# Editing a nanobody against an NHLP leader peptide family target

The target is an NHLP leader peptide family natural product from Nitrospinaceae.

Target sequence: MKNKRKEELNGKWKQVATKAVTDDDFRKKLAKNPLTVMKEFELELPEGIEARLEAGYEIKLFTQPEASEELQEEVKWWKIRVDMIREFGQDDKVEAGTIAAPETEEGV

Starting nanobody, numbered sequentially along the chain: QVQLVESGGGLVQAGDSLRLACAASGITDSIKAMGWFRQAPGKEREYIARILGYIGYAYYADSVKGRYTISRDNAKNTAYLQMNSLKPEDTANYYCAASRRFLKLRSPEDADYWGQGTQVTVSS

In silico complex, binder last:
């Protein structure tokens, strides 16, 4: 996956995830309709990544076997975030948290 | 299939700072959260801090809030614990832990992987 593409996705995801851990109503809305809510943050599945709703509100993501290596790597990025969204919807207690900077600044 | 290796422990004076590192190796993509616990002699393992993968959002136990900072270098798969204003009651064996779940790792039973520990001793 290209560095510029990854930075754009990471930036938008950080907005979604930060709101999810600080706003209970948003977290529940996100867990109920993850792809729709992510689209509001300009996070949309690219062409060639398919979503399938499974039992227990699990969303499975996949590509065709012949998909480009770049697209196959992007689906891995999405699978992690979709799985994290499902965890957001579980009945965990909300804790106050802080945003931590990475140890190494990414230069920007 | 994940190994966690702590480093940076040692003997320091009260008021000093110390920085622990926990390097993860193996199938590190499975790690969704990393954190630190400590165990003083005769006590149970105590939750200290955790950091969520992929967003860098951090949580702290009240006992260390304001004095400790957890961070992560995603390129090195390494979590750090910066410990400032150390007190003798911070003396413990410090364990790195990791979870395959993002929002877990608040208690020892949440950990999927453990390091072997690094000793921190704070003298008065």
């Amino acid at each position: 996956m290209k560095n510029k593409r990854k930075e754009e996705l990471n930036g938008k995801w950080k907005q979604v995830a930060t709101k999810a851990v600080t706003d209970d109503d948003f977290r529940k809305k996100l867990a109920k309709n993850p792809l729709t809510v992510m689209k509001e943050f300009e996070l949309e599945l690219p062409e060639g990544i398919e979503a399938r709703l499974e039992a227990g509100y699990e969303i499975k993501l996949f590509t065709q076997p012949e998909a480009s290596e770049e697209l196959q790597e992007e689906v891995k990025w999405w699978k992690i975030r979709v799985d994290m969204i499902r965890e957001f919807g579980q009945d965990d207690k909300v804790e106050a948290g802080t945003i931590a900077a990475p140890e190494t600044e990414e230069g920007v | 299939q994940v190994q966690l290796v702590e480093s940076g422990g040692g003997l320091v004076q009260a008021g000093d700072s110390l920085r622990l590192a926990c390097a993860a190796s193996g199938i590190t993509d499975s790690i969704k959260a990393m954190g630190w616990f400590r165990q003083a002699p005769g006590k149970e393992r105590e939750y200290i801090a955790r950091i969520l993968g992929y967003i860098g959002y951090a949580y702290y136990a009240d006992s260390v809030k304001g004095r400790y900072t957890i961070s992560r270098d995603n390129a090195k798969n390494t979590a750090y614990l910066q410990m400032n204003s150390l007190k003798p009651e911070d003396t413990a064996n410090y364990y790195c832990a990791a979870s395959r779940r993002f929002l877990k790792l608040r208690s020892p039973e949440d950990a999927d992987y453990w390091g072997q520990g690094t000793q921190v001793t704070v003298s008065s």

All structures and binding outcomes here are computed predictions, not measurements.

## Y57→N

Y57→N, in the binder's CDR2, is predicted to impair binding. The tyrosine lies against target V21, G97, T98 and I99 and hydrogen-bonds to the G97 backbone, touching both a helix and a loop. With asparagine, the model cannot place the binder reliably. A short polar side chain probably cannot cover the same surface, and the starting design stays.

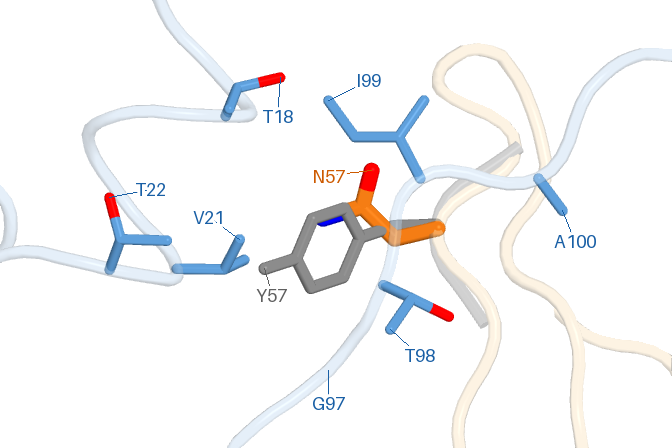
Y57→N overlaid on the earlier pose near target V21 and G97 to A100, with the old side chain gray, the new one orange and target residues blue. Only one of the repeated predictions is pictured each time, with dashes for its possible hydrogen bonds; the text goes by what most predictions agree on, which may be fewer bonds.

## I55→N

I55→N, also in CDR2, gives a poorer predicted binder. The isoleucine sits among target W13, A17 and M84, all nonpolar helix residues. The variant has no dependable pose, but an amide would be expected to fit poorly there, giving up water without finding good hydrogen-bond partners. I55 stays.

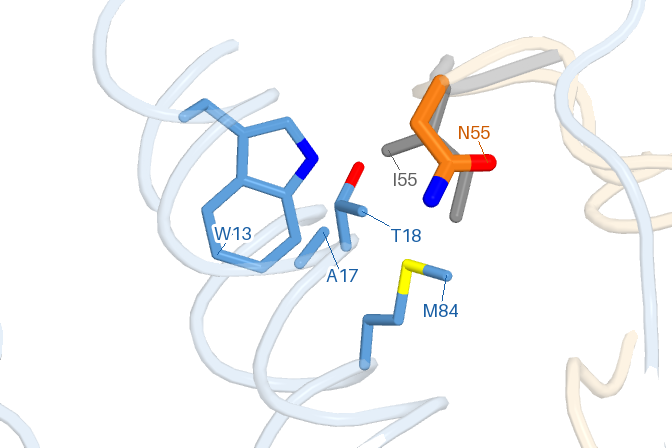
I55→N overlaid on the earlier pose, with target W13, A17, T18 and M84.

## F102→V

F102→V, in CDR3, is predicted to improve binding. Valine keeps the phenylalanine's contacts with target M84 and E87, including the backbone hydrogen bond to E87, and adds target F88.

The pose shifts as well. Binder K32 reaches target M84, binder I55 reaches target F88, and the binder's Y54 backbone hydrogen-bonds to target W13. In exchange, binder G56 loses its backbone bond to target A100, and binder Y57 lets go of target G97. The smaller side chain may let the binder settle more closely against the helices. This becomes the best design so far.

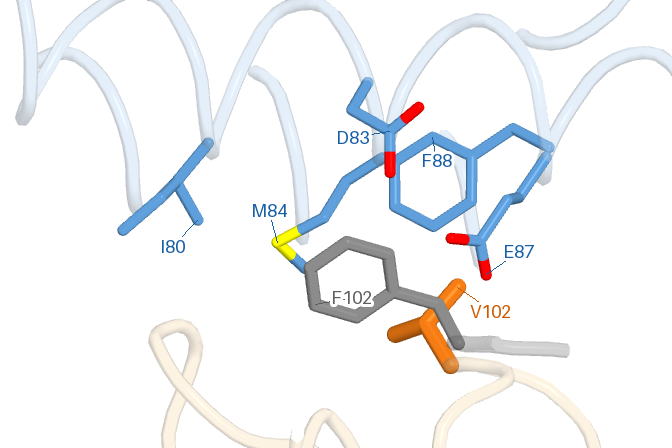
F102→V beside target I80, D83, M84, E87 and F88.

## G56→Y + Y57→F

With G56→Y + Y57→F in CDR2, the design ranks better. Binder G56 only grazes target P102, whereas tyrosine rests on target K14 and P102, and the backbone bond to target A100 returns. Binder F57 still covers target V21, T22 and I99, trading T18, A101 and P102 for G97 and T98.

Binder A58 also forms a backbone bond with target T98, and binder R19 a salt bridge with target E103, although binder V102 loses target F88. Closer pairing with the target loop may explain the gain, but neither edit can be credited alone. Both are carried forward.

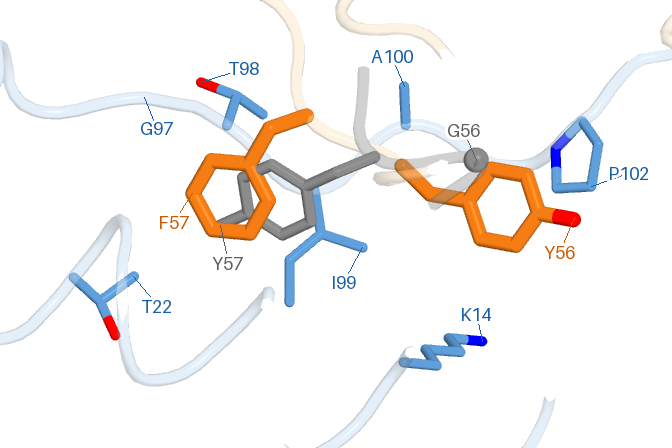
G56→Y + Y57→F with target K14, T22, G97 to A100 and P102.

## Y56→Q

Y56→Q makes the design less likely to bind, by the model. Glutamine preserves the backbone bond to target A100 but gives up the ring's contacts with target K14 and P102. The binder's L103 backbone also loses its bond to target E87. A long, flexible side chain with nothing to rest on may be a liability here, and Y56 stays.

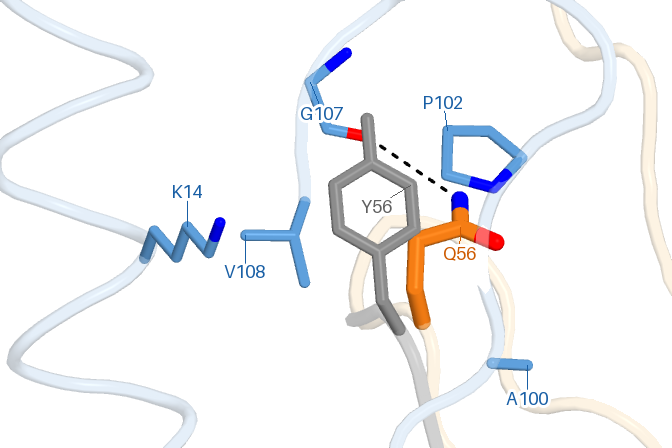
Y56→Q near target K14, A100, P102, G107 and V108.

## F57→N

F57→N is predicted to impair binding severely. Phenylalanine spans target V21, T22, G97, T98 and I99, and without it the model finds no convincing arrangement. Since phenylalanine has no hydroxyl to lose, this points to the ring as what asparagine fails to replace. The edit is dropped.

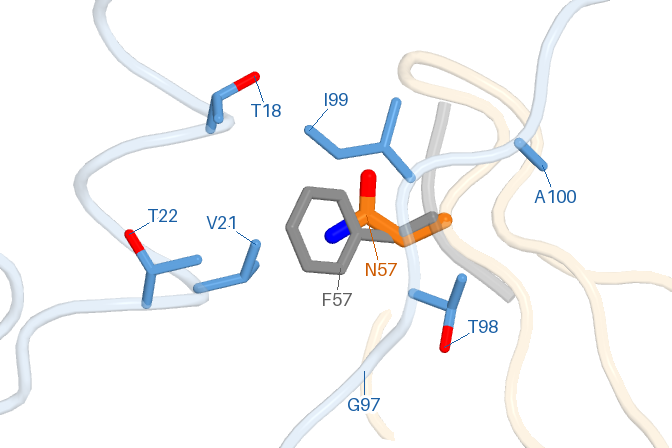
F57→N overlaid on the earlier pose, with target V21, T22 and G97 to A100.

## Y59→M

Y59→M, in CDR2, ranks worse than the best design so far. Tyrosine lies along target E95, A96 and G97, while methionine touches only E95. Binder I55 also loses target F88, and binder L103 its bond to target E87. A flexible chain seems to cover this stretch of loop less well than tyrosine, so Y59 stays.

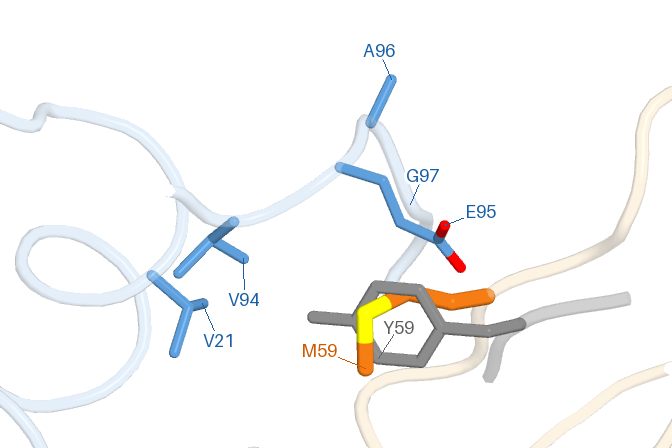
Y59→M beside target V21 and V94 to G97.

## V102→Y

V102→Y yields a much poorer predicted binder. Tyrosine makes the same contacts with target M84 and E87 as valine, so the likely cost lies elsewhere. The contacts that arrived with F102→V disappear: binder K32 with target M84, binder Y54 with target W13, and binder I55 with target F88. This supports the idea that a bulky ring here keeps neighboring binder residues off the helices. V102 stays.

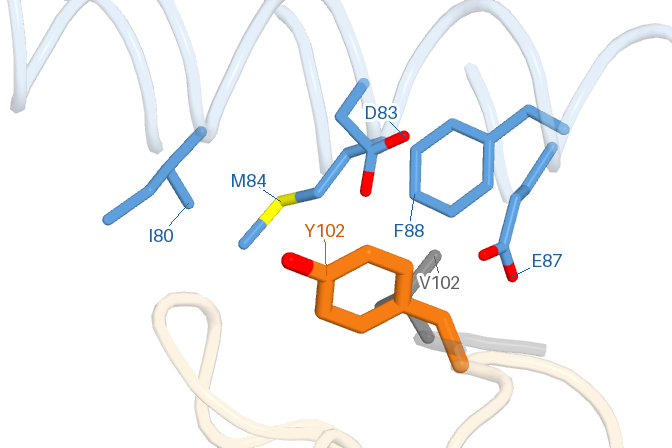
V102→Y beside target I80, D83, M84, E87 and F88.

## V102→A + L103→F

The CDR3 pair V102→A + L103→F ranks far worse. Alanine keeps the backbone bond to target E87 but no longer lies against M84 or E87. Binder F103 touches target V21, F88 and V94, yet lacks the backbone bond to E87 that leucine makes. Binder F57 also slips off target T22 and T98. Alanine may be too small, phenylalanine too large, or both; this variant cannot separate them, and neither is kept.

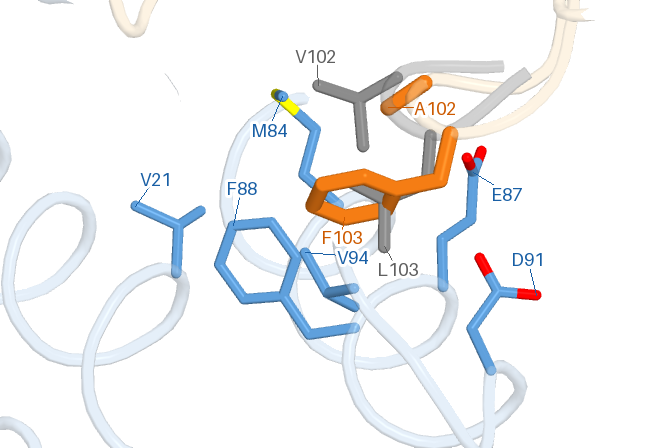
V102→A + L103→F with target V21, M84, E87, F88, D91 and V94.

## I55→N

Made in the best design so far, I55→N is predicted to weaken binding sharply. Here the isoleucine contacts target A17, V21 and F88, different neighbors from the start but still nonpolar ones. Asparagine again leaves the binder's placement uncertain, consistent with a site that suits hydrocarbon better than an amide. I55 stays.

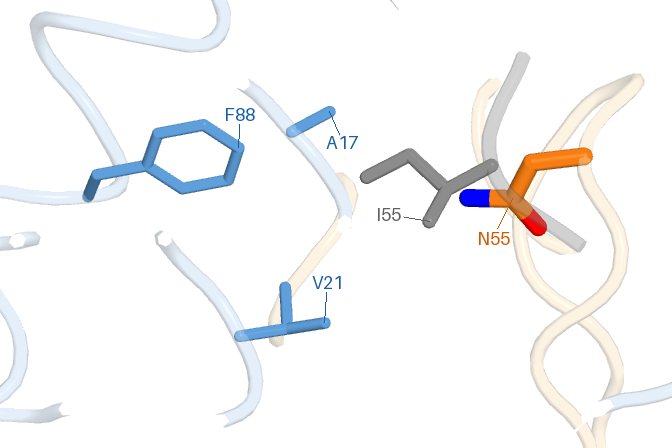
I55→N overlaid on the earlier pose, with target A17, V21 and F88.

## Y59→F

Y59→F lowers the modeled likelihood of binding. Like methionine, phenylalanine holds target E95 but loses A96 and G97, and binder L103 again loses its bond to target E87. A ring alone therefore seems insufficient. The hydroxyl may supply reach or help position the side chain, though it shows no hydrogen bond to the target. Y59 stays.

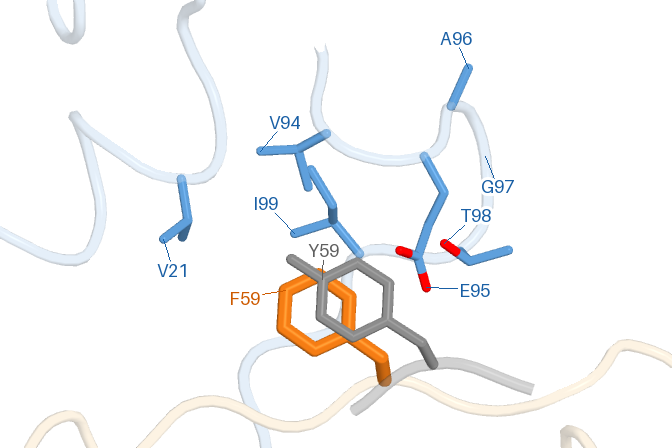
Y59→F beside target V21 and V94 to I99.

## Y54→S

Y54→S, in CDR2, is predicted to impair binding greatly. The tyrosine lies across target I80, R81 and M84 while its backbone hydrogen-bonds to target W13. Serine merely brushes W13, R81 and M84, and the bond is gone. The broad ring probably fills a space against the helix that serine leaves open. The edit is dropped.

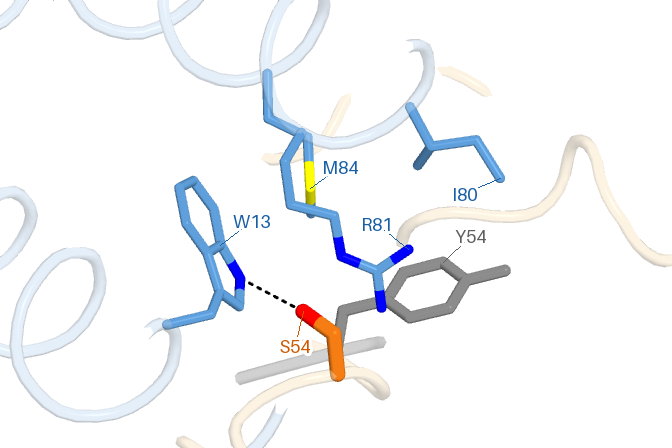
Y54→S among target W13, I80, R81 and M84.

## V102→P

V102→P gives a poorer predicted binder. Proline still touches target M84 and E87, but it has no backbone NH to donate, and the hydrogen bond to E87 disappears. So does the one from neighboring binder L103. A new salt bridge between binder K104 and target D91 apparently does not compensate, and V102 stays.

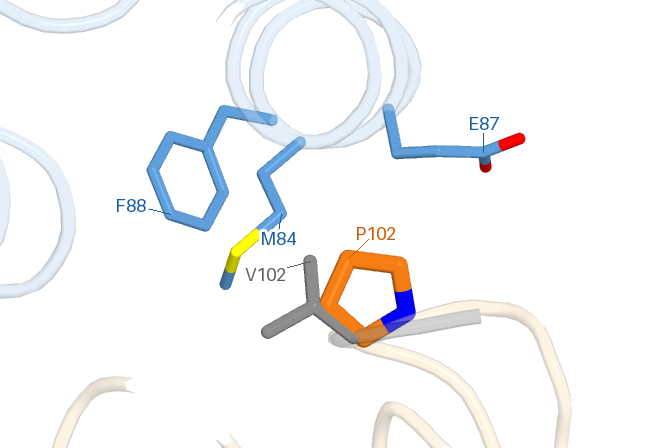
V102→P beside target M84, E87 and F88.

## F57→Y + L103→M

F57→Y + L103→M, spanning CDR2 and CDR3, makes the design more likely to bind, by the model. Tyrosine keeps all of phenylalanine's contacts and adds a hydrogen bond to the target G97 backbone. Methionine stays on target F88 and extends along E87 and D91, though without leucine's backbone bond to E87. Either the added polar anchor or the longer, adaptable side chain could account for the gain. Both enter the best design so far.

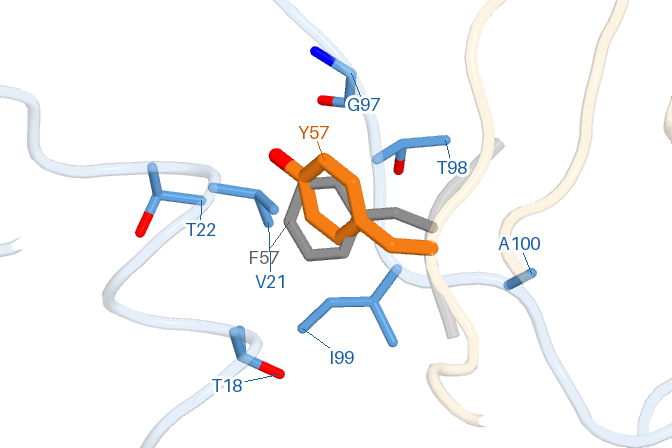
F57→Y with target T18, V21, T22 and G97 to A100.

## Y57→N

In this background, Y57→N ranks far worse. It removes the ring from target V21, T22 and G97 to I99, along with the hydroxyl that bonds to G97, and no reliable complex emerges. The changes made elsewhere do not appear to relieve the dependence on this aromatic residue. Y57 stays.

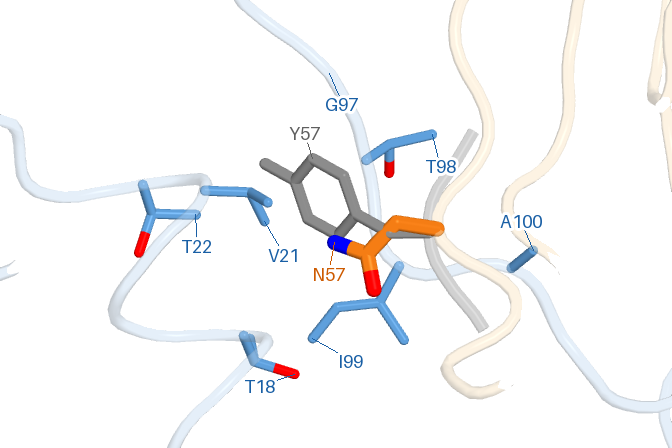
Y57→N overlaid on the earlier pose, with target V21, T22 and G97 to A100.

## G53→V

G53→V, in CDR2, is a better predicted binder. Glycine only skims target M84, and valine has no consistent target contact. The one addition is remote, between binder D73 and target T104. The contacts do not explain the gain, although valine might restrict the loop's flexibility. The edit is carried forward.

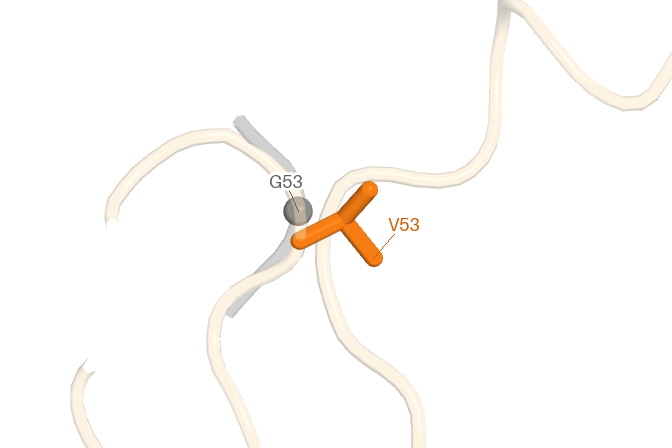
G53→V, with no target residue close enough to be drawn.

## Y56→G

Y56→G is predicted to improve binding. Glycine gives up the contact with target P102 but retains the backbone bond to target A100. Binder K32 gains a salt bridge with target E87, while binder I55 loses target V21, M84 and F88.

The ring is thus dispensable in this background, even though glutamine ranked below it earlier. Glycine's backbone freedom may suit the loop pairing in a way that glutamine cannot. The edit is kept.

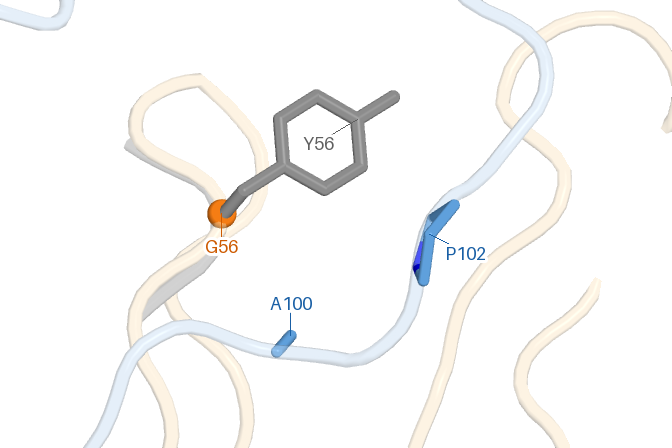
Y56→G beside target A100 and P102.

## I55→T + R101→Y

With I55→T + R101→Y, in CDR2 and CDR3, predicted binding falls steeply. The binder adopts a different pose, in which its T55 meets target K76 and I80 instead of A17. Binder Y101 touches target E87, as arginine does, and adds Q90. A more polar residue at 55 or the loss of positive charge near E87 could be responsible, but the two are not separated. Neither edit is kept.

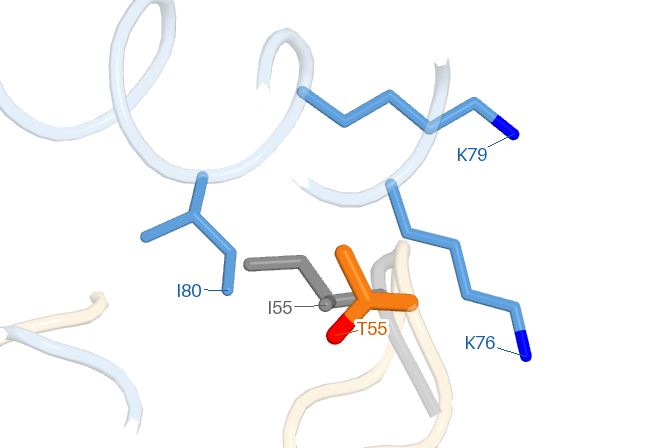
I55→T with target K76, K79 and I80, the old binder overlaid on the new pose.

## Y54→V

Y54→V is much less likely to bind, by the model. Replacing the ring that covers target I80, R81 and M84 leaves no trustworthy pose. Taken with serine, this suggests that a hydrophobic side chain is not enough, and that the site needs tyrosine's reach and flat face. Y54 stays.

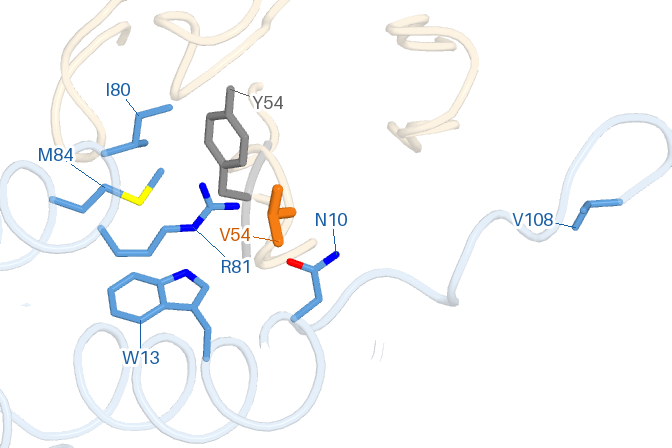
Y54→V near target N10, W13, I80, R81, M84 and V108.

## The final design

The best design overall is the one produced by Y56→G. It ranks far better than the start, and its interface is predicted with confidence. With positions 56 and 57 back at their original residues, the net change is G53→V + F102→V + L103→M.

Final sequence: QVQLVESGGGLVQAGDSLRLACAASGITDSIKAMGWFRQAPGKEREYIARILVYIGYAYYADSVKGRYTISRDNAKNTAYLQMNSLKPEDTANYYCAASRRVMKLRSPEDADYWGQGTQVTVSS

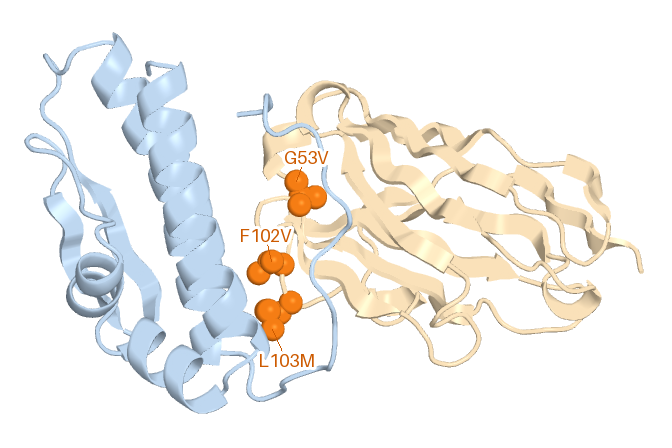
The final complex, with the target pale blue, the binder pale orange and side chains that differ from the start as orange spheres.

## What this target wants from a binder

The predictions favor a CDR2 that joins the target's helices to its loop. Binder Y54 covers target I80, R81 and M84, and binder Y57 links target V21 and T22 to G97 through I99. Both positions favor a large aromatic side chain. Binder I55 supplies a nonpolar contact with target A17, and binder Y59 follows target E95 to G97 better than phenylalanine or methionine. Binder G56 and A58 pair through their backbones with target A100 and T98. Valine is favored over glycine at binder 53, for reasons that remain unclear.

In CDR3, the model favors a compact hydrophobic residue at 102, lying against target M84 and F88 with its backbone free to bond to E87. Methionine fits at binder 103, though it is never tested alone. Salt bridges surround these contacts, from binder K32 to target D83 and E87, binder R50 to target E95, and binder R106 to target D91; their individual value is untested.

The predictions argue against small residues at binder 54, asparagine at 55 or 57, glutamine at 56, and aromatic rings or proline at 102.